Researcher: The target is a segment of human Ras and Rab interactor 2 (RIN2): FQNYLRVAFQEVNSGCTGKTLLVRPYITTEDVCQICAEKFKVGDPEEYSLFLFVDETWQQLAEDTYPQKIKAELHSRPQPHIFHFVYKRIKN

The starting nanobody is: QLQLQESGPGLVKPSETLSLTCTVSGGSISSRTYYWGWIRQPPGKGLEWIGHIFYTGSTYYNPSLKDRVTISVDTSKNQFSLKLSSVTAADTAVYYCARHKNFVAGSIPEFDYRGQGTLVTVSS

Predicted starting complex, target first:
């Protein structure tokens, strides 16, 4: 597993910004959301979650999923996948 | 003890919409850790994952089916549902609702609870 995770922050009234997080390989989605709430200074963290954008489709990630494992699985596929982890509001 | 039970019509005419409901008992559908999914097994074939839903309404569908599938959740009834539009004989299968933790990107997930299954036949 890698020690880096790129996360984009998407907000309704602003552009998209991103940060590369230094993380442990077994970090959970819950922990990433906690880091993102602090790094992006959101006041209402319960309204946000980590999403995966892959195959032109958004999926909300459950708290005990592992973004580094998901990234490794996507990289192991025979064809390249473009994917993004995005910290954004649950309701858009 | 958590239980999942499928309900809905067992016979659907071609071109119509297949509609099933899964009732969850012995536990809450409002979970930050589980996905609620639908799988099917056509006669003589292996399992095919259809899609899943998170309790917040976030869905992810099998790409081969996504244009015809809608999965919904009703947390007040502890239920989630499947609608598959424009059915043909190829959609005849045993349909199961299921719970799983792992992320799924086009693969059959590992699930820890599954319903008994309900046969849906598409026939004139």
């Amino acid at each position: 597993f890698q020690n880096y995770l790129r996360v984009a922050f998407q907000e309704v009234n602003s552009g998209c910004t991103g940060k590369t997080l230094l993380v442990r390989p077994y970090i959970t989605t819950e922990d990433v959301c906690q880091i993102c709430a602090e790094k992006f200074k959101v006041g209402d963290p319960e309204e946000y979650s980590l999403f995966l954008f892959v195959d032109e489709t958004w999926q909300q990630l459950a708290e005990d999923t592992y973004p580094q494992k998901i990234k490794a699985e996507l990289h192991s596929r025979p064809q390249p996948h473009i994917f993004h982890f995005v910290y954004k509001r649950i309701k858009n | 003890q958590l239980q999942l039970q499928e309900s809905g019509p067992g016979l659907v005419k071609p071109s119509e919409t297949l509609s099933l409901t899964c009732t969850v008992s012995g536990g809450s559908i409002s979970s930050r850790t589980y996905y609620w999914g639908w799988i099917r097994q056509p006669p003589g074939k292996g399992l095919e994952w259809i899609g899943h839903i998170f309790y917040t309404g976030s869905t992810y569908y099998n790409p081969s089916l996504k244009d015809r599938v809608t999965i919904s959740v009703d947390t007040s009834k502890n239920q989630f549902s499947l609608k598959l539009s424009s059915v043909t004989a190829a959609d005849t299968a045993v349909y199961y609702c299921a719970r799983h933790k792992n992320f799924v990107a086009g693969s059959i997930p590992e699930f820890d609870y599954r319903g008994q299954g309900t046969l849906v036949t598409v026939s004139s």

Where do they meet?

Modeller: The site centres on a target strand running from Thr57 to Gln60, followed by a loop carrying Ala62, Glu63 and Asp64. A target helix adds Ile70, Glu73 and Leu74, with Arg77 just beyond. Numbering is sequential along each chain, including the nanobody. All structures and outcomes here are computed, so experiments might show something different.

Researcher: Does changing the binder's valine 104 to threonine help, hurt or do neither?

Modeller: It is predicted to be neutral, so the parent sequence, the best so far, stays. In CDR3, valine grazes target Gln59, while threonine grazes target Glu73. Neither side chain engages much.

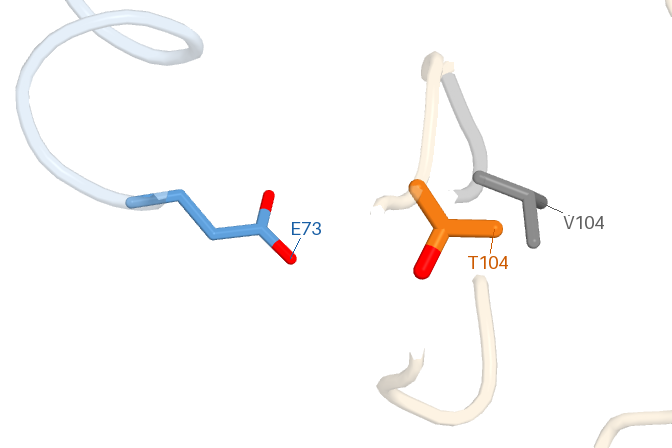
Valine 104 to threonine near target Glu73, with the old side chain gray, the new one orange and target residues blue. The close-ups each come from a single predicted structure, whose polar contacts are dashed; a bond that most other predictions lack is treated as absent in the text.

Researcher: Would tyrosine 60 to asparagine, with serine 107 to glutamine, be worth keeping?

Modeller: Not especially; predicted binding barely changes. In CDR2, Asn60 gives up tyrosine's contact with target Thr57, stays against Gln59 and hydrogen-bonds to the Trp58 backbone. In CDR3, Gln107 bonds to target Glu73, where serine had no lasting partner. Gains and losses may cancel.

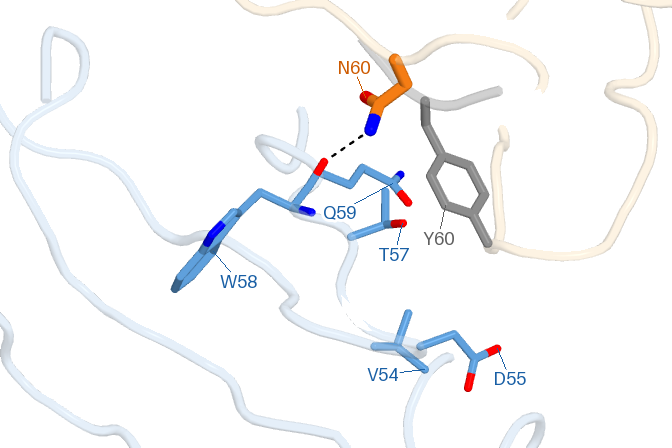
Tyrosine 60 to asparagine, beside target Thr57, Trp58 and Gln59.

Researcher: What is the impact of serine 107 to lysine?

Modeller: Negligible, by prediction. Neither residue holds a contact with the target, and serine stays.

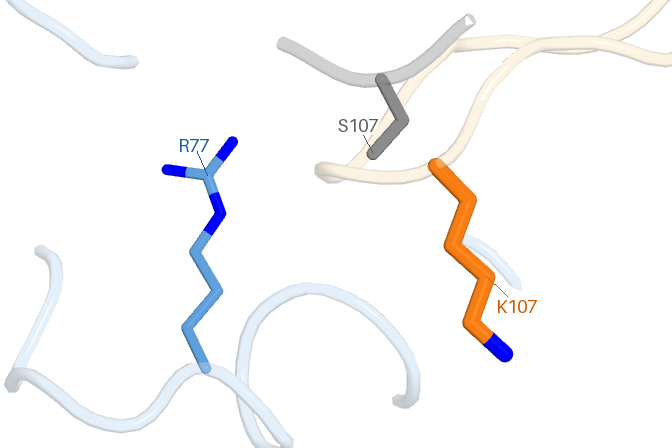
Serine 107 to lysine, with target Arg77.

Researcher: How do you rate alanine 105 to tyrosine together with serine 107 to arginine?

Modeller: The pair helps predicted binding and enters the parent sequence. In CDR3, alanine offers only a backbone hydrogen bond to target Arg77. Tyrosine lies against target Val54, Leu74 and Arg77 and bonds to Asp55, suiting a greasy patch with a polar rim. Binder Arg107 has no stable partner here, which points toward the tyrosine, but this step does not separate the two.

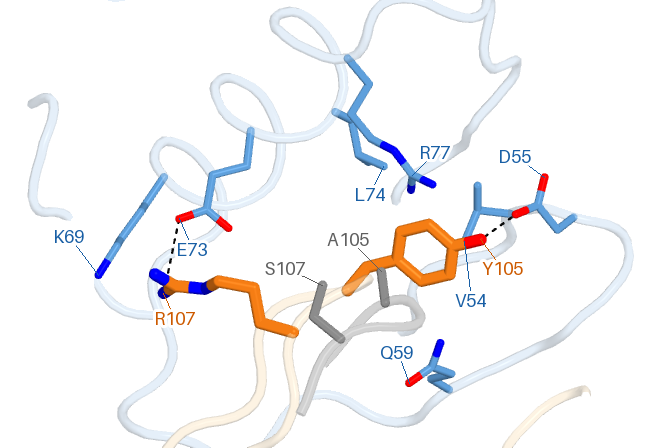
Alanine 105 to tyrosine and serine 107 to arginine, with target Val54, Asp55, Glu73, Leu74 and Arg77.

Researcher: Is threonine 56 to valine worth adopting?

Modeller: No, predicted binding declines sharply. This CDR2 threonine hydrogen-bonds to target Gln60 and rests against it and Ile90. With valine, the nanobody cannot be placed reliably. Since the two are similar in size, the missing hydroxyl is the likely cause.

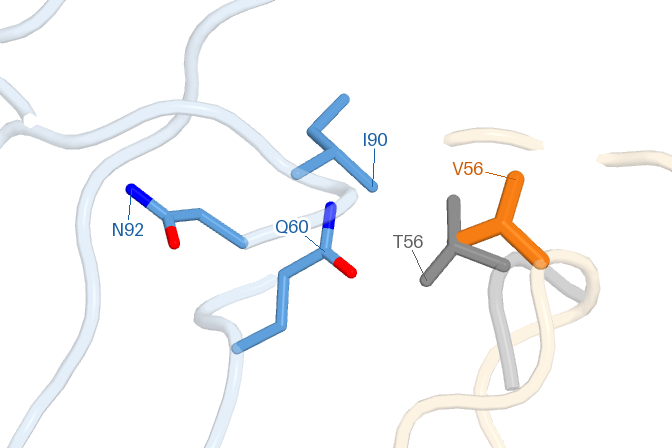
Threonine 56 to valine, near target Gln60 and Ile90.

Researcher: How would you describe the effect of serine 58 to lysine?

Modeller: Strongly negative in the prediction. Serine, also in CDR2, touches target Gln60 and bonds to its backbone. Lysine leaves the complex uncertain, perhaps because a long, charged chain fits poorly so close to the strand.

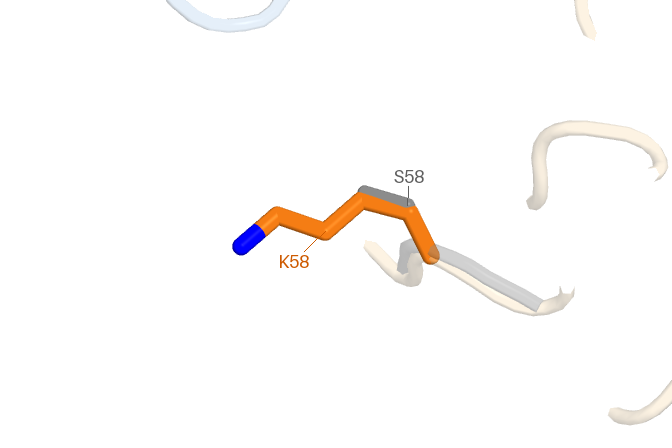
Serine 58 to lysine, with the old binder laid onto the new pose.

Researcher: How does glycine 57 to glutamine rate?

Modeller: Neutral, as modelled, so glycine stays. Although its CDR2 neighbours both contact the target, neither residue at this position does so consistently.

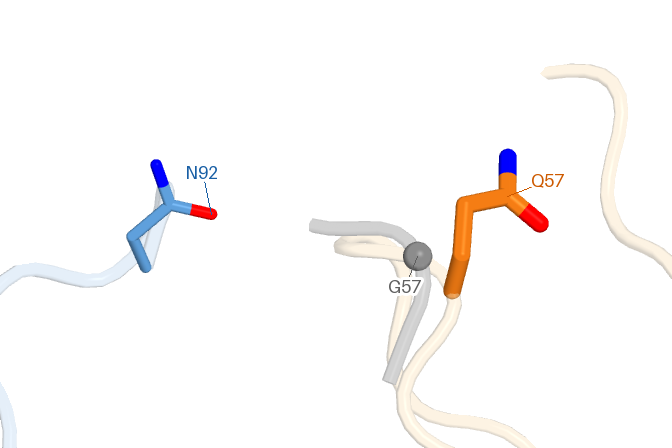
Glycine 57 to glutamine, with target Asn92.

Researcher: Would arginine 32 to lysine be worth keeping?

Modeller: Not especially; computed binding is about the same, and arginine stays. Both residues sit in CDR1 against target Glu63, making a salt bridge and a hydrogen bond between backbones. Either positive side chain appears to serve.

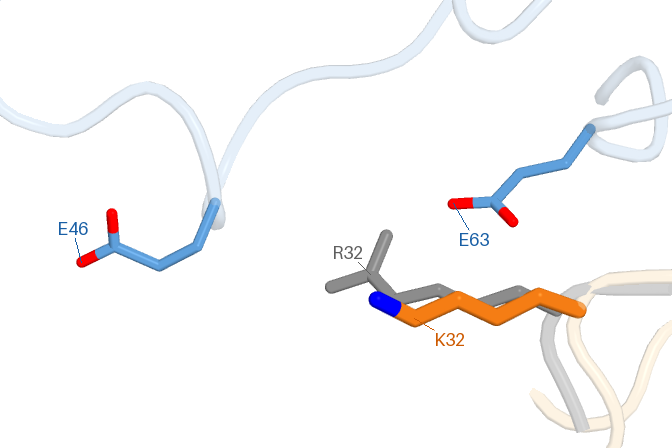
Arginine 32 to lysine, with target Glu46 and Glu63.

Researcher: And the impact of arginine 32 to glutamine?

Modeller: Predicted binding is far worse, with no dependable arrangement of the complex. Glutamine could in principle keep the backbone bond to target Glu63, but cannot form the salt bridge. Given that lysine is tolerated, charge probably matters.

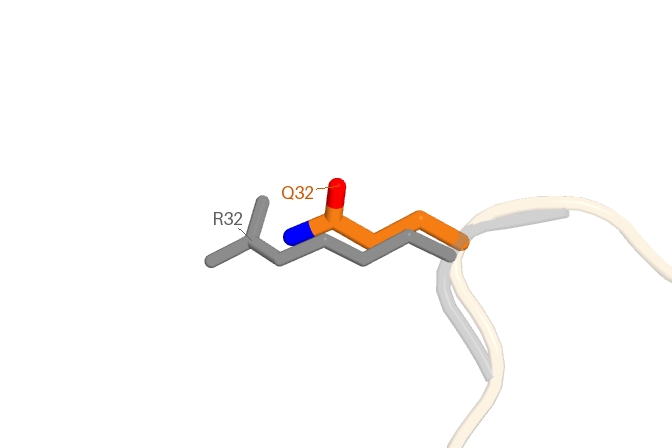
Arginine 32 to glutamine, with the old binder superimposed on the new pose.

Researcher: Does serine 58 to asparagine help or hurt?

Modeller: It helps, by prediction, and joins the parent sequence. Asparagine keeps serine's contacts with target Gln60, adds a bond to the Trp58 backbone and touches Gln59. A compact amide can both donate and accept hydrogen bonds, which may explain why it suits this strand where lysine does not.

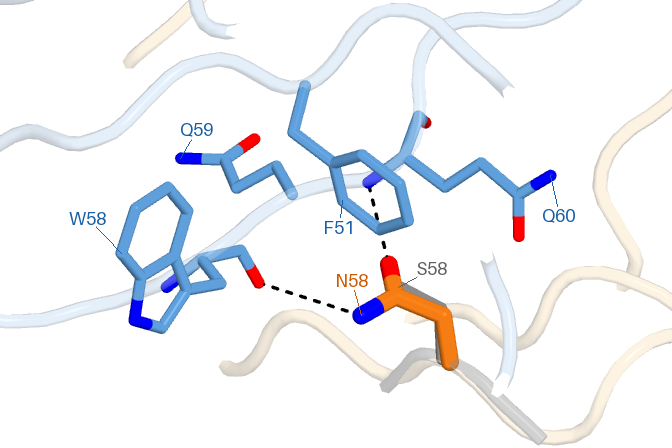
Serine 58 to asparagine, beside target Trp58, Gln59 and Gln60.

Researcher: Would you keep phenylalanine 54 to tyrosine, combined with asparagine 102 to glycine?

Modeller: Yes, predicted binding improves, and both carry forward. In CDR2, Tyr54 covers target Gln60 and Ala62 as phenylalanine does. In CDR3, Gly102 brushes target Thr65, where asparagine had no regular contact. Nearby, binder Phe103 gains contact with target Leu52, the binder's Val104 backbone bonds to target Gln59, and binder Tyr105 bonds to target His81. However, binder Asn58 loses its added contacts and Lys101 its packing against target Asp64. Glycine may let CDR3 settle differently, but neither substitution can be credited alone.

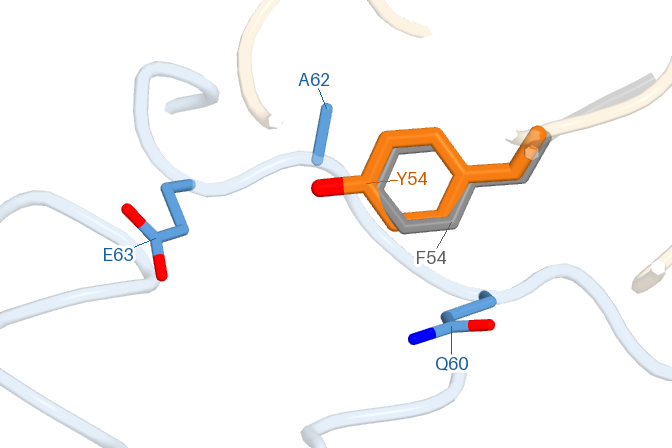
Phenylalanine 54 to tyrosine, with target Gln60, Ala62 and Glu63.

Researcher: What is the effect of arginine 32 to alanine plus threonine 33 to asparagine?

Modeller: Strongly negative, as computed, with no trustworthy placement. Alanine cannot pair with the charge of target Glu63, and replacing binder Thr33 may disturb its contact with target Asp64. The lost charge could be enough, so the asparagine's share is unknown.

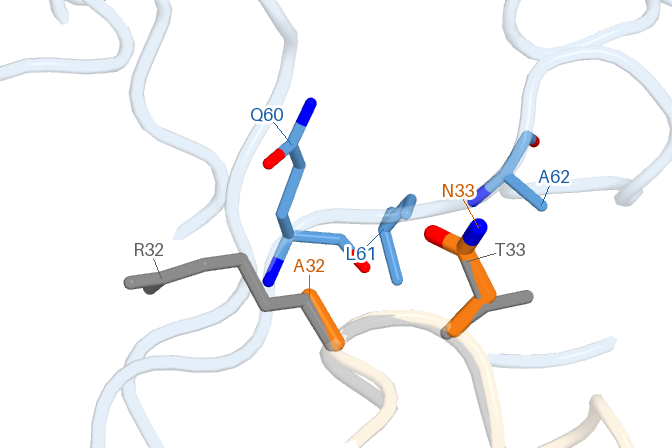
Arginine 32 to alanine and threonine 33 to asparagine, with the old binder laid onto the new pose and target Gln60, Leu61 and Ala62 drawn.

Researcher: How do you rate arginine 32 to asparagine?

Modeller: It hurts predicted binding badly, and the pose is unresolved. As with glutamine, a neutral amide seems unable to replace the salt bridge to target Glu63.

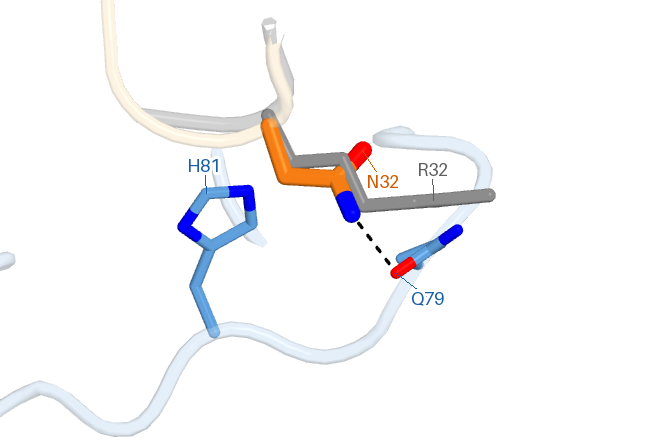
Arginine 32 to asparagine, with the old binder overlaid on the new pose and target Gln79 and His81 drawn.

Researcher: Is tyrosine 54 to threonine worth adopting?

Modeller: No, expected binding falls steeply, and no clear complex emerges. Threonine is probably too short to cover target Gln60 and Ala62 as either aromatic ring does.

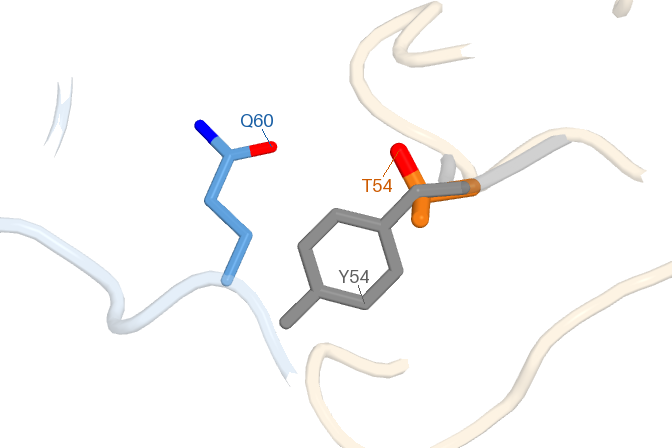
Tyrosine 54 to threonine, with the old binder laid onto the new pose and target Gln60 drawn.

Researcher: Which design ranks highest overall?

Modeller: The one carrying Tyr54, Asn58, Gly102, Tyr105 and Arg107: QLQLQESGPGLVKPSETLSLTCTVSGGSISSRTYYWGWIRQPPGKGLEWIGHIYYTGNTYYNPSLKDRVTISVDTSKNQFSLKLSSVTAADTAVYYCARHKGFVYGRIPEFDYRGQGTLVTVSS

Its predicted binding is far better than the starting nanobody's, with moderate confidence in the interface.

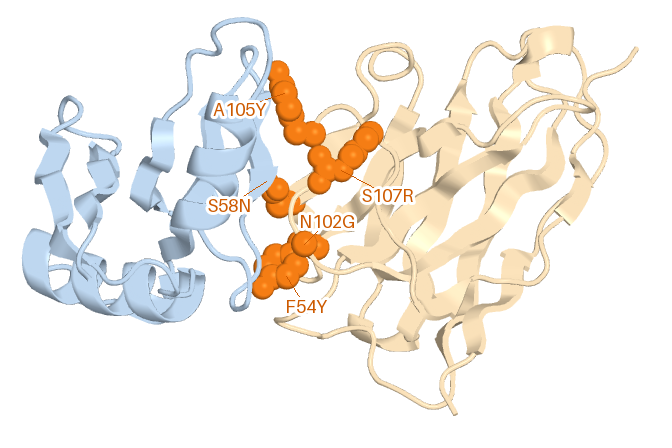
The final complex, with the target pale blue, the binder pale orange and side chains that differ from the start as orange spheres.

Researcher: What does this target want from a binder?

Modeller: The predictions favor a positive charge at binder position 32, facing target Glu63. Around target Gln60, they favor an aromatic ring at binder position 54, threonine's hydroxyl at 56 and a compact polar residue at 58, preferably asparagine.

In CDR3, the favored design pairs Lys101 with target Asp64 and sets Phe103 against target Leu52, Ile70 and Leu74, though neither binder position is varied. Binder Tyr105 spans target Val54, Asp55, Leu74, Arg77 and His81. Its benefit is seen only together with Arg107, which in the final model forms a salt bridge with target Glu73 but lies near the like-charged Arg77. The binder's Tyr54 and Gly102 are likewise favored as a pair.

The changes to avoid, by prediction, are removing the charge at binder position 32, the ring at 54 or the hydroxyl at 56, and placing lysine at 58.